Scientist: The target is the contact-dependent growth inhibition system immunity protein from Nocardia.

Target sequence: MTLEDLDGRWPDPGPDATRLVRTVHRLRRKPLASLGTEDLRVLMAQQVGIQFVLPTVIDKLRSTPLASGDFYPGDLLIATLRAMGPNFSAEQRSELRSIVEWVRSHDYDNAPSELWPLVATL

Starting nanobody sequence: QVQLQESGGGLVQAGGSLRLSCTTSGFTSSIFILSWFRQAPGEEREFVGRINWDTGSIRYADSVKGRFTISRDNAKNTFYLQMNSLKTEDTAVYYCAAKPDGEIEGYWGQGTQVTVSS

Structure prediction before any mutation:
Amino acid sequence: MTLEDLDGRWPDPGPDATRLVRTVHRLRRKPLASLGTEDLRVLMAQQVGIQFVLPTVIDKLRSTPLASGDFYPGDLLIATLRAMGPNFSAEQRSELRSIVEWVRSHDYDNAPSELWPLVATL
Amino acid sequence: QVQLQESGGGLVQAGGSLRLSCTTSGFTSSIFILSWFRQAPGEEREFVGRINWDTGSIRYADSVKGRFTISRDNAKNTFYLQMNSLKTEDTAVYYCAAKPDGEIEGYWGQGTQVTVSS
């Protein structure tokens, strides 16, 4: 089960496609169960397939709030909070707030400094 | 053409120091995040530390706090990792990665070997 299966096929990228365009197309054909933390971070940052991957993202963040893609611990959490909008359910928003509060209470010193200004705007 | 090049690796005795450099070129943005990662043979890549170029904010992994320092020299487009009180478990290939503002994916250097002998 891939995003391509769930959200439809996109035309193949042309020979001049950017690295990011090629990455997103590849991720849409990857089994959802095999999406790693960096894959999820890119999809959240690009707002691609959010409705389909968000449950997986929240499950991963519940287990490992500061899960790291390719940049630093917490980069997935930051990308997810930045993508938060009207299409997140009240339950999903509440779960993300609980995850953030856990980080504040138990892992504050390891959290990326960008987290706290971002949370203040939620 | 975006390029990152690490340098400064080598062999050092435990308790010693090394300074790694990451020279950047080809970026169009002046705002980016630089991260250092390391990878020992047979292990997953491990976060070491990062600097937010714009704010100067720096974070370190717990395993290196107090021993490693990140700094930059804007005139040379170079970022440094000063490694003090080195331990044998710090032995790894060290990579710099840069994420320019406004871009989703980052760029990686080719790595530089650090070997700490007892």
């Amino acid at each position: 089960m891939t995003l391509e299966d769930l959200d439809g096929r996109w035309p193949d990228p042309g020979p001049d496609a950017t690295r990011l365009v090629r990455t997103v197309h590849r991720l849409r054909r990857k089994p959802l169960a095999s999406l790693g933390t960096e894959d999820l971070r890119v999809l959240m940052a690009q707002q691609v397939g959010i409705q389909f991957v968000l449950p997986t993202v929240i499950d991963k963040l519940r287990s490992t709030p500061l899960a790291s893609g390719d940049f630093y611990p917490g980069d997935l959490l930051i990308a997810t909070l930045r993508a938060m909008g009207p299409n997140f359910s009240a339950e999903q928003r509440s779960e993300l707030r609980s995850i953030v509060e856990w980080v504040r209470s138990h892992d504050y010193d390891n959290a990326p400094s960008e987290l706290w200004p971002l949370v203040a705007t939620l | 053409q975006v390029q990152l090049q690490e340098s400064g690796g080598g062999l050092v005795q435990a308790g010693g120091s090394l300074r790694l450099s990451c020279t950047t070129s080809g970026f169009t943005s002046s705002i980016f995040i630089l991260s250092w990662f390391r990878q020992a043979p047979g292990e997953e890549r491990e976060f070491v530390g990062r600097i937010n170029w714009d704010t100067g904010s720096i974070r370190y992994a717990d395993s290196v706090k107090g021993r490693f320092t990140i700094s930059r020299d804007n005139a040379k487009n170079t970022f440094y990792l000063q490694m003090n009180s080195l331990k044998t478990e710090d032995t790894a290939v060290y990579y710099c990665a840069a994420k320019p503002d406004g871009e989703i994916e980052g760029y990686w250097g080719q790595g530089t070997q650090v070997t700490v002998s007892s």

Colleague: Every structure and every effect on binding here is computed rather than measured.

Scientist: Numbering sequentially along each chain, what does G106Y in the nanobody's CDR3 loop do?

Colleague: It ranks lower than the start. Tyrosine puts a large ring where glycine allows an unusually flexible backbone. Neither design can be placed reliably on the target, though, so contacts cannot explain the difference. The start remains the working design.

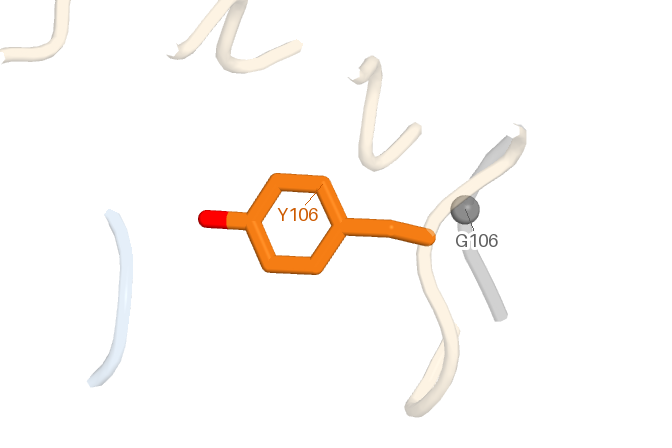
G106Y is shown with the old binder laid onto the new pose, the old residue gray and the new one orange; target residues, blue in close-ups, are too distant to be drawn here. Throughout, dashed lines are the polar contacts of just the one model drawn; the text goes by what most predictions agree on, which may be fewer bonds.

Scientist: How about R50N/K99W, in CDR2 and CDR3?

Colleague: That pair is expected to hurt, so it is dropped. Two long, positive side chains give way to a short amide and a bulky aromatic ring. The binding geometry is uncertain before and after, and I cannot separate the two changes.

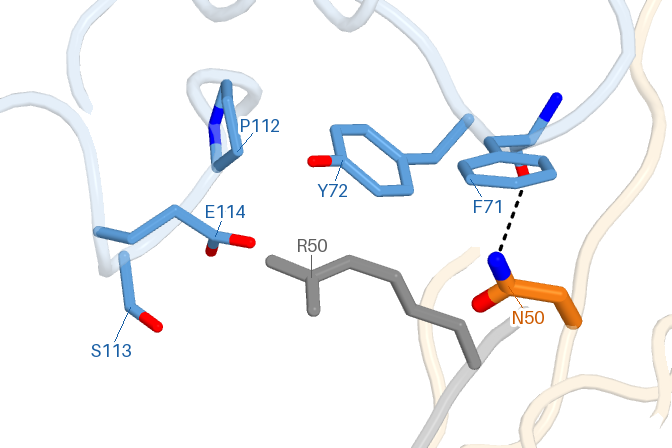
R50N is shown with target residues F71, Y72, P112, S113 and E114.

Scientist: And E105K/G106L, side by side in CDR3?

Colleague: This design ranks worse than the start, which stays in place. It reverses a charge and replaces the neighbouring glycine with a hydrophobic residue that restricts the backbone more. Either could matter, but there is no dependable model of the complex to judge from.

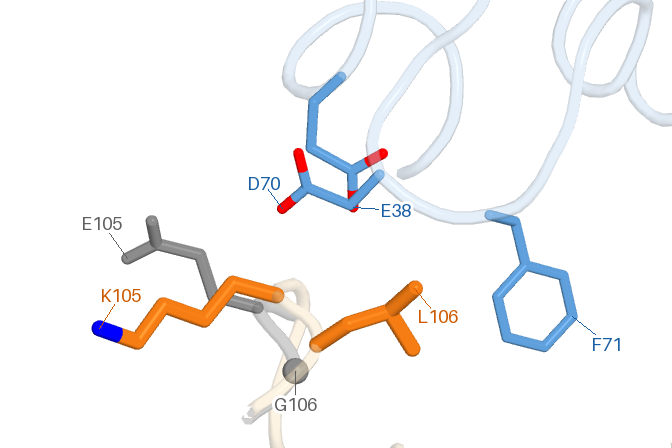
E105K/G106L is shown with target residues E38, D70 and F71, with the old binder laid onto the new pose.

Scientist: What happens with Y107E, at the end of that loop?

Colleague: It is predicted to impair binding, so the tyrosine stays. Glutamate trades a broad aromatic surface for a negative charge. With the nanobody's placement still unresolved, I cannot tie the result to a particular contact.

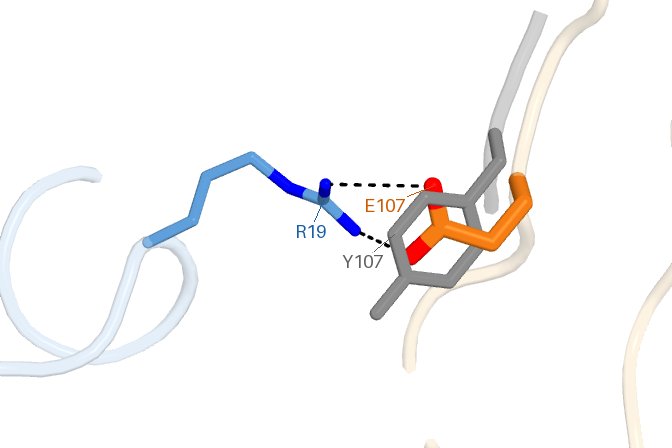
Y107E is shown with target residue R19.

Scientist: Over in CDR2, how does W53T fare?

Colleague: It ranks higher and becomes the working design. The nanobody now has a credible placement on the target, which it lacks with tryptophan. Yet the small, polar threonine makes no consistent contact there. The benefit may be indirect, perhaps because losing a bulky ring lets the loop sit differently, but the contacts do not establish that.

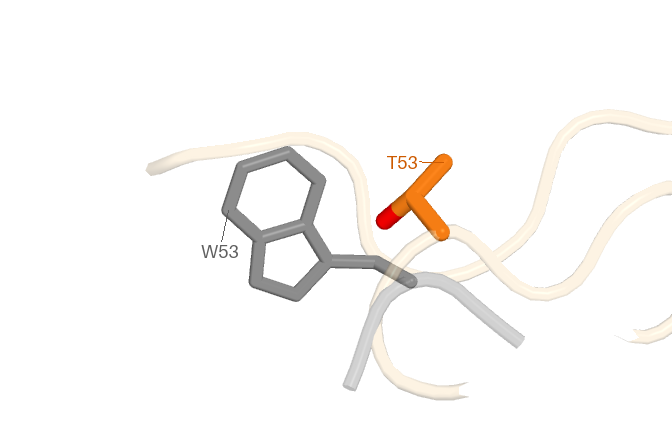
W53T is shown, with no target residue near enough to be drawn.

Scientist: With T53 in place, what does E105W do?

Colleague: It ranks far lower and is set aside. In the working design, CDR3's E105 rests against the target's helical residues R19, L20 and T23. Its carboxylate forms a salt bridge with R19 and hydrogen bonds with T23 and the backbone of L20, while its own backbone also bonds to R19. Tryptophan is larger, uncharged and unable to accept those side-chain hydrogen bonds, which probably explains why the variant has no reliable placement.

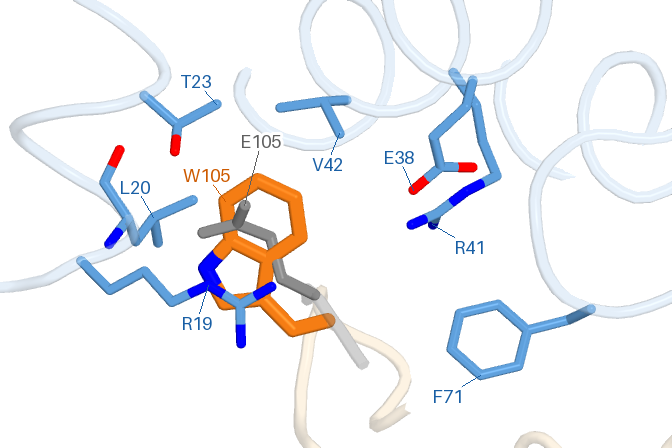
E105W is shown with target residues including R19, L20 and T23.

Scientist: What about swapping charges within CDR3, with K99E/E105R?

Colleague: That is expected to hurt a great deal, and the working design stands. The nanobody's K99 normally lies against the target's F71, a contact that suits lysine's long hydrocarbon stem. Glutamate shortens that stem and reverses the charge. Meanwhile, arginine at 105 would face the target's R19 with a like charge in place of a salt bridge. The modelled complex becomes uncertain, and either change could be responsible.

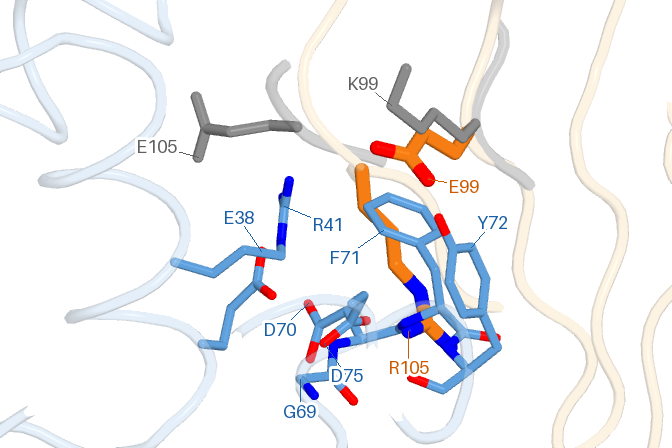
K99E/E105R is laid onto the earlier design's pose, with target residues including E38, R41, D70 and F71.

Scientist: How does F32K/L34V in CDR1 compare?

Colleague: It ranks better, and both changes join W53T in the working design. An aromatic residue becomes a charged one, and a leucine becomes a smaller, beta-branched valine. Neither position keeps a contact with the target before or after. An effect on the loop's own shape is possible, but the contacts offer no explanation, and neither change can take the credit alone.

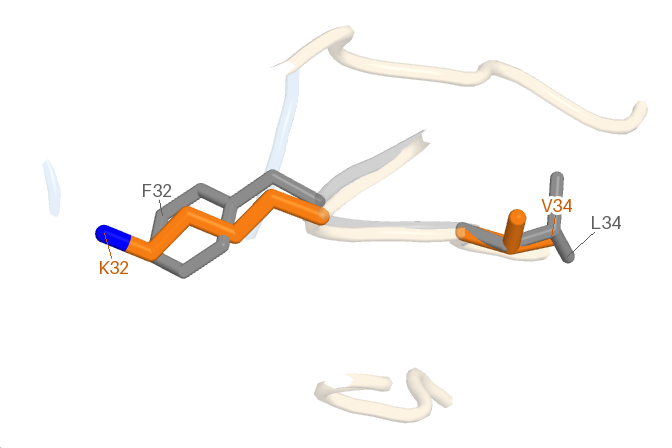
F32K/L34V is shown, with no target residue within drawing distance.

Scientist: Suppose the change is E105G.

Colleague: The design ranks far worse, so E105 is kept. Glycine removes the side chain that pairs with the target's R19 and hydrogen bonds to T23 and the L20 backbone, and the nanobody loses its defined placement. Because both glycine and tryptophan do poorly, excess bulk cannot be the whole story. The loss of glutamate's polar contacts is the likelier common cause.

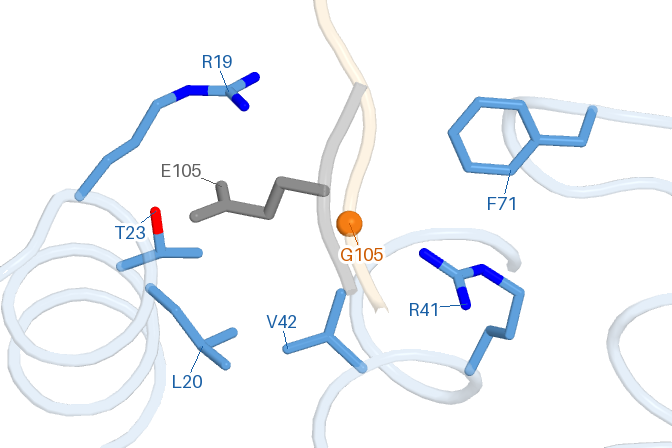
E105G is shown with target residues including R19, L20, T23 and R41.

Scientist: And next door, I104H?

Colleague: It is predicted to impair binding severely and is not carried forward. The nanobody's I104 nestles against the target's L20, V42 and A45, a hydrophobic patch on helices, while its backbone hydrogen bonds to the target's R41. Histidine's flat, polar ring is presumably a poor match for those aliphatic side chains. No trustworthy arrangement of the complex emerges with it.

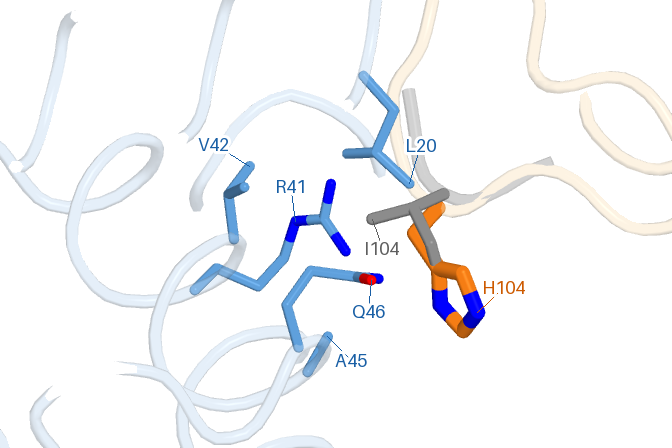
I104H is shown with target residues L20, R41, V42, A45 and Q46.

Scientist: Where does E103K/I104S land?

Colleague: It ranks far below the working design, which is unchanged. The nanobody's E103 also forms a salt bridge with the target's R19, and lysine would turn that attraction into repulsion. Serine at 104 is small and polar, so it would cover little of the hydrophobic patch. Both are plausible costs, but they come together, and the variant's position on the target is unclear.

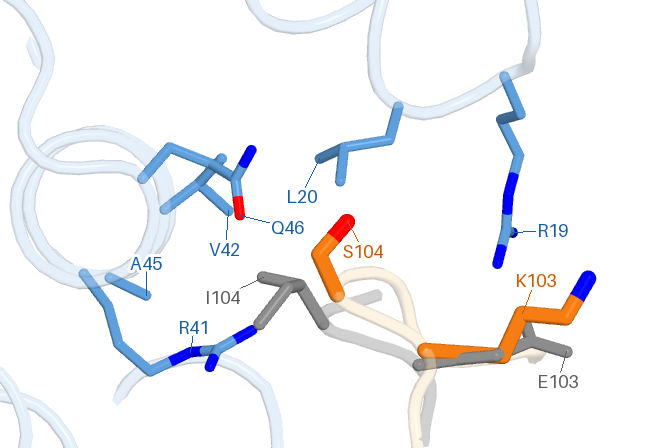
E103K/I104S is laid onto the earlier design's pose, with target residues including R19, L20, V42 and A45.

Scientist: What does P100L do, earlier in CDR3?

Colleague: It is predicted to improve binding, and L100 enters the working design. Neither proline nor leucine touches the target consistently, so direct contacts do not account for the gain. Proline's ring constrains the backbone, and releasing it might let the nearby contact residues settle more comfortably, though that is an inference.

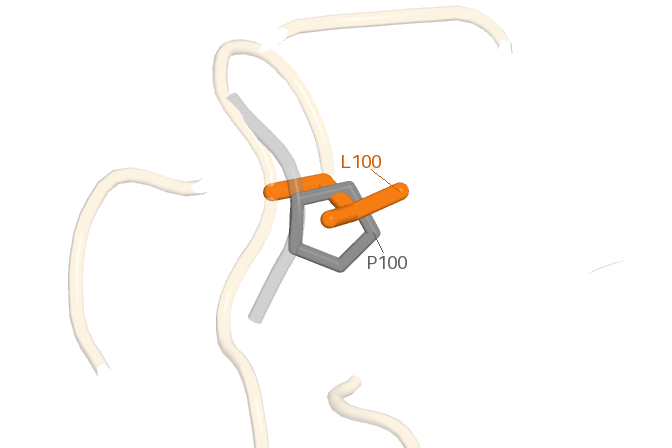
P100L is shown, with no target residue close enough to appear.

Scientist: On that background, how about K99R/G106I?

Colleague: The pair ranks much lower and is discarded. Arginine keeps the positive charge at 99 but brings a broader end group to where lysine meets the target's F71. The nanobody's G106 hydrogen bonds to the target's R19 through its backbone. Isoleucine could make that bond in principle, but its branched side chain may crowd the site or disfavor the required loop shape. The complex is no longer well defined, and I cannot say which change matters more.

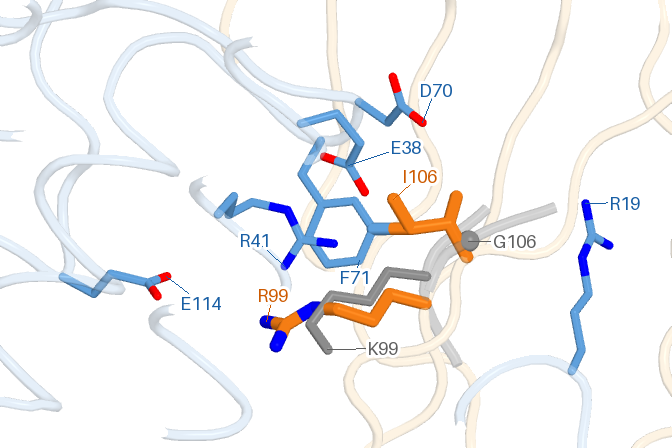
K99R/G106I is shown with target residues including R19, R41, D70 and F71.

Scientist: What comes of R59T/A98Y, in CDR2 and at the base of CDR3?

Colleague: It is expected to hurt badly, so neither change is kept. The nanobody's R59 hydrogen bonds to the target's backbone at D109 and A111, and threonine probably lacks the reach to do so. Its A98 only grazes the target's F71, and a tyrosine there may be too large. Without a reliable placement for the variant, both explanations remain open.

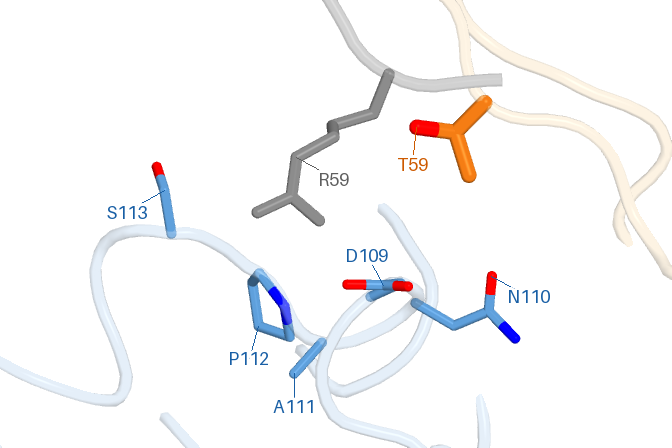
R59T is shown with target residues D109, N110, A111, P112 and S113.

Scientist: And R50I/K99E?

Colleague: That design ranks far worse, leaving the working design as it is. The nanobody's R50 lies against the target's Y72 and forms a salt bridge with the target's E114. Isoleucine could offer some hydrophobic contact but no charge pairing. K99E again alters the residue beside the target's F71, and the binding geometry becomes uncertain. Both designs containing K99E do poorly, but each also removes a salt bridge elsewhere, so its own cost is unknown.

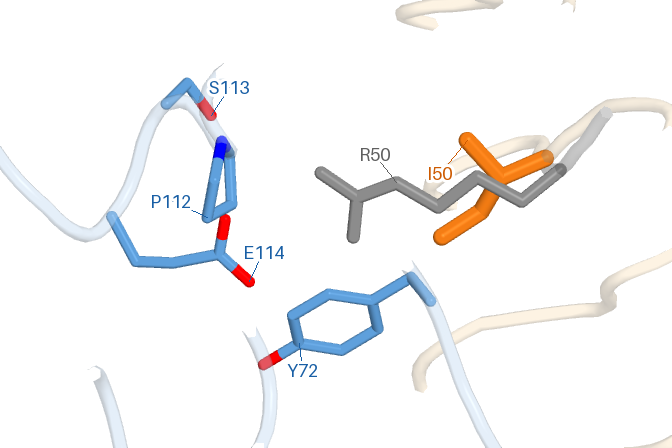
R50I is shown with target residues Y72, P112, S113 and E114.

Scientist: How does I104F do?

Colleague: The prediction is that it greatly impairs binding, so isoleucine stays. Phenylalanine is hydrophobic too, yet the nanobody no longer settles convincingly on the target. Together with the histidine result, this suggests that the target's L20, V42 and A45 select for shape as well as hydrophobicity. A rigid ring may fit poorly there, or displace the backbone that bonds to the target's R41.

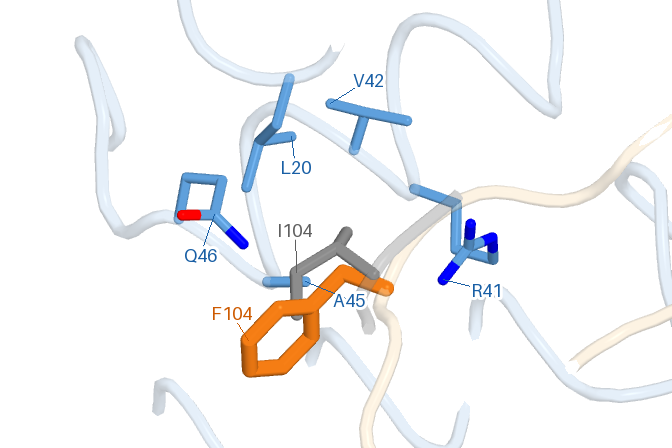
I104F is shown with target residues L20, R41, V42, A45 and Q46.

Scientist: What about E105D?

Colleague: It ranks much worse, and glutamate is retained. Aspartate has the same charge and is just one methylene shorter, yet the placement becomes unreliable, as it does with glycine and tryptophan. Charge alone therefore seems insufficient. The carboxylate probably needs glutamate's length to reach the target's R19, T23 and L20 backbone at once.

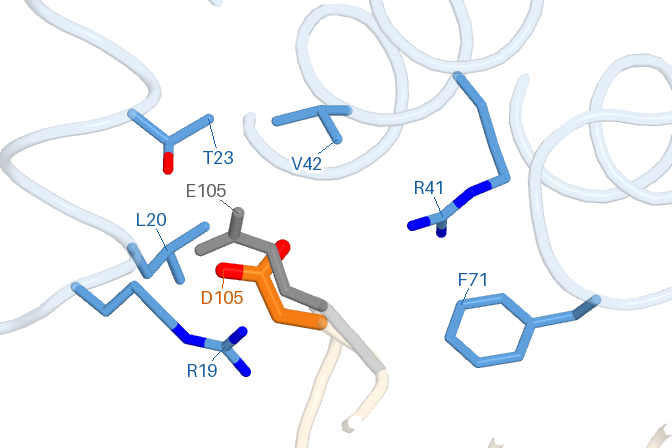
E105D is shown with target residues including R19, L20 and T23.

Scientist: And S35A/R50S, across CDR1 and CDR2?

Colleague: Those changes are expected to hurt substantially and are left out. Here the variant can still be placed on the target. The nanobody's S35 hydrogen bonds to the backbone of the target's F71, whereas alanine, lacking the hydroxyl, only brushes that residue. Serine at 50 gives up arginine's contact with the target's Y72 and salt bridge with E114, making just a glancing contact with F71.

Elsewhere, the nanobody's R59 loses its hydrogen bond to the target's D109 backbone, and its K99 comes close to the target's R41, another positive charge. The disturbance seems to spread beyond the changed residues, though I cannot apportion it between them.

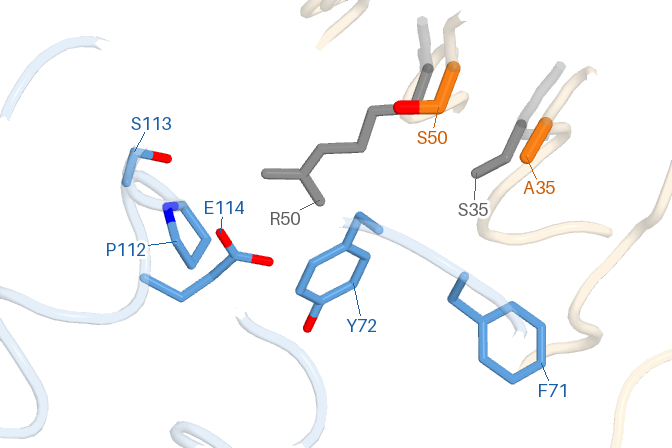
S35A/R50S is shown with target residues F71, Y72, P112, S113 and E114.

Scientist: Which design ranks best overall?

Colleague: The one carrying F32K/L34V/W53T/P100L. It ranks far higher than the start, and its interface is predicted with moderate confidence.

Final sequence: QVQLQESGGGLVQAGGSLRLSCTTSGFTSSIKIVSWFRQAPGEEREFVGRINTDTGSIRYADSVKGRFTISRDNAKNTFYLQMNSLKTEDTAVYYCAAKLDGEIEGYWGQGTQVTVSS

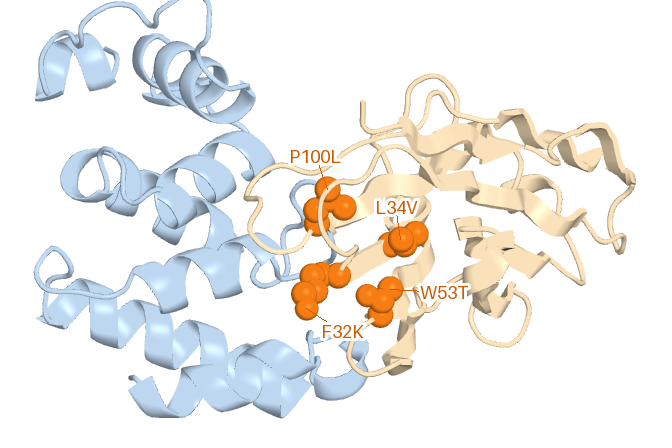
The whole final complex is shown with the target pale blue, the binder pale orange and the side chains that differ from the start as orange spheres.

Scientist: So what does this target want from a binder?

Colleague: The predictions favor a CDR3 fitted to the helical surface around the target's R19. On the nanobody, that means glutamate at 105 for both charge and reach, and a branched aliphatic isoleucine at 104 against the target's L20, V42 and A45. The nanobody's acidic E103, G106 backbone and aromatic Y107 also engage R19.

The target's loop from D70 to P73 is met by the nanobody's hydrophobic I33, F37 and F47, along with K99 and the hydroxyl of S35. Framework residues R45 and W108 give the target's D70 a salt bridge and a hydrogen bond. Long arginines at nanobody positions 50 and 59 reach the target's Y72, E114 and backbone at D109 and A111, while the nanobody's D62 bonds to the target's N110. Support for these positions is less direct, resting on paired changes or modelled contacts alone.

The predictions argue against rings at 104, against shortening or replacing the acid at 105 and, more tentatively, against positive charges facing the target's R19, bulk at 106 or shorter replacements for the CDR2 arginines. They favor keeping the contact residues intact and varying loop positions that make no lasting contact with the target.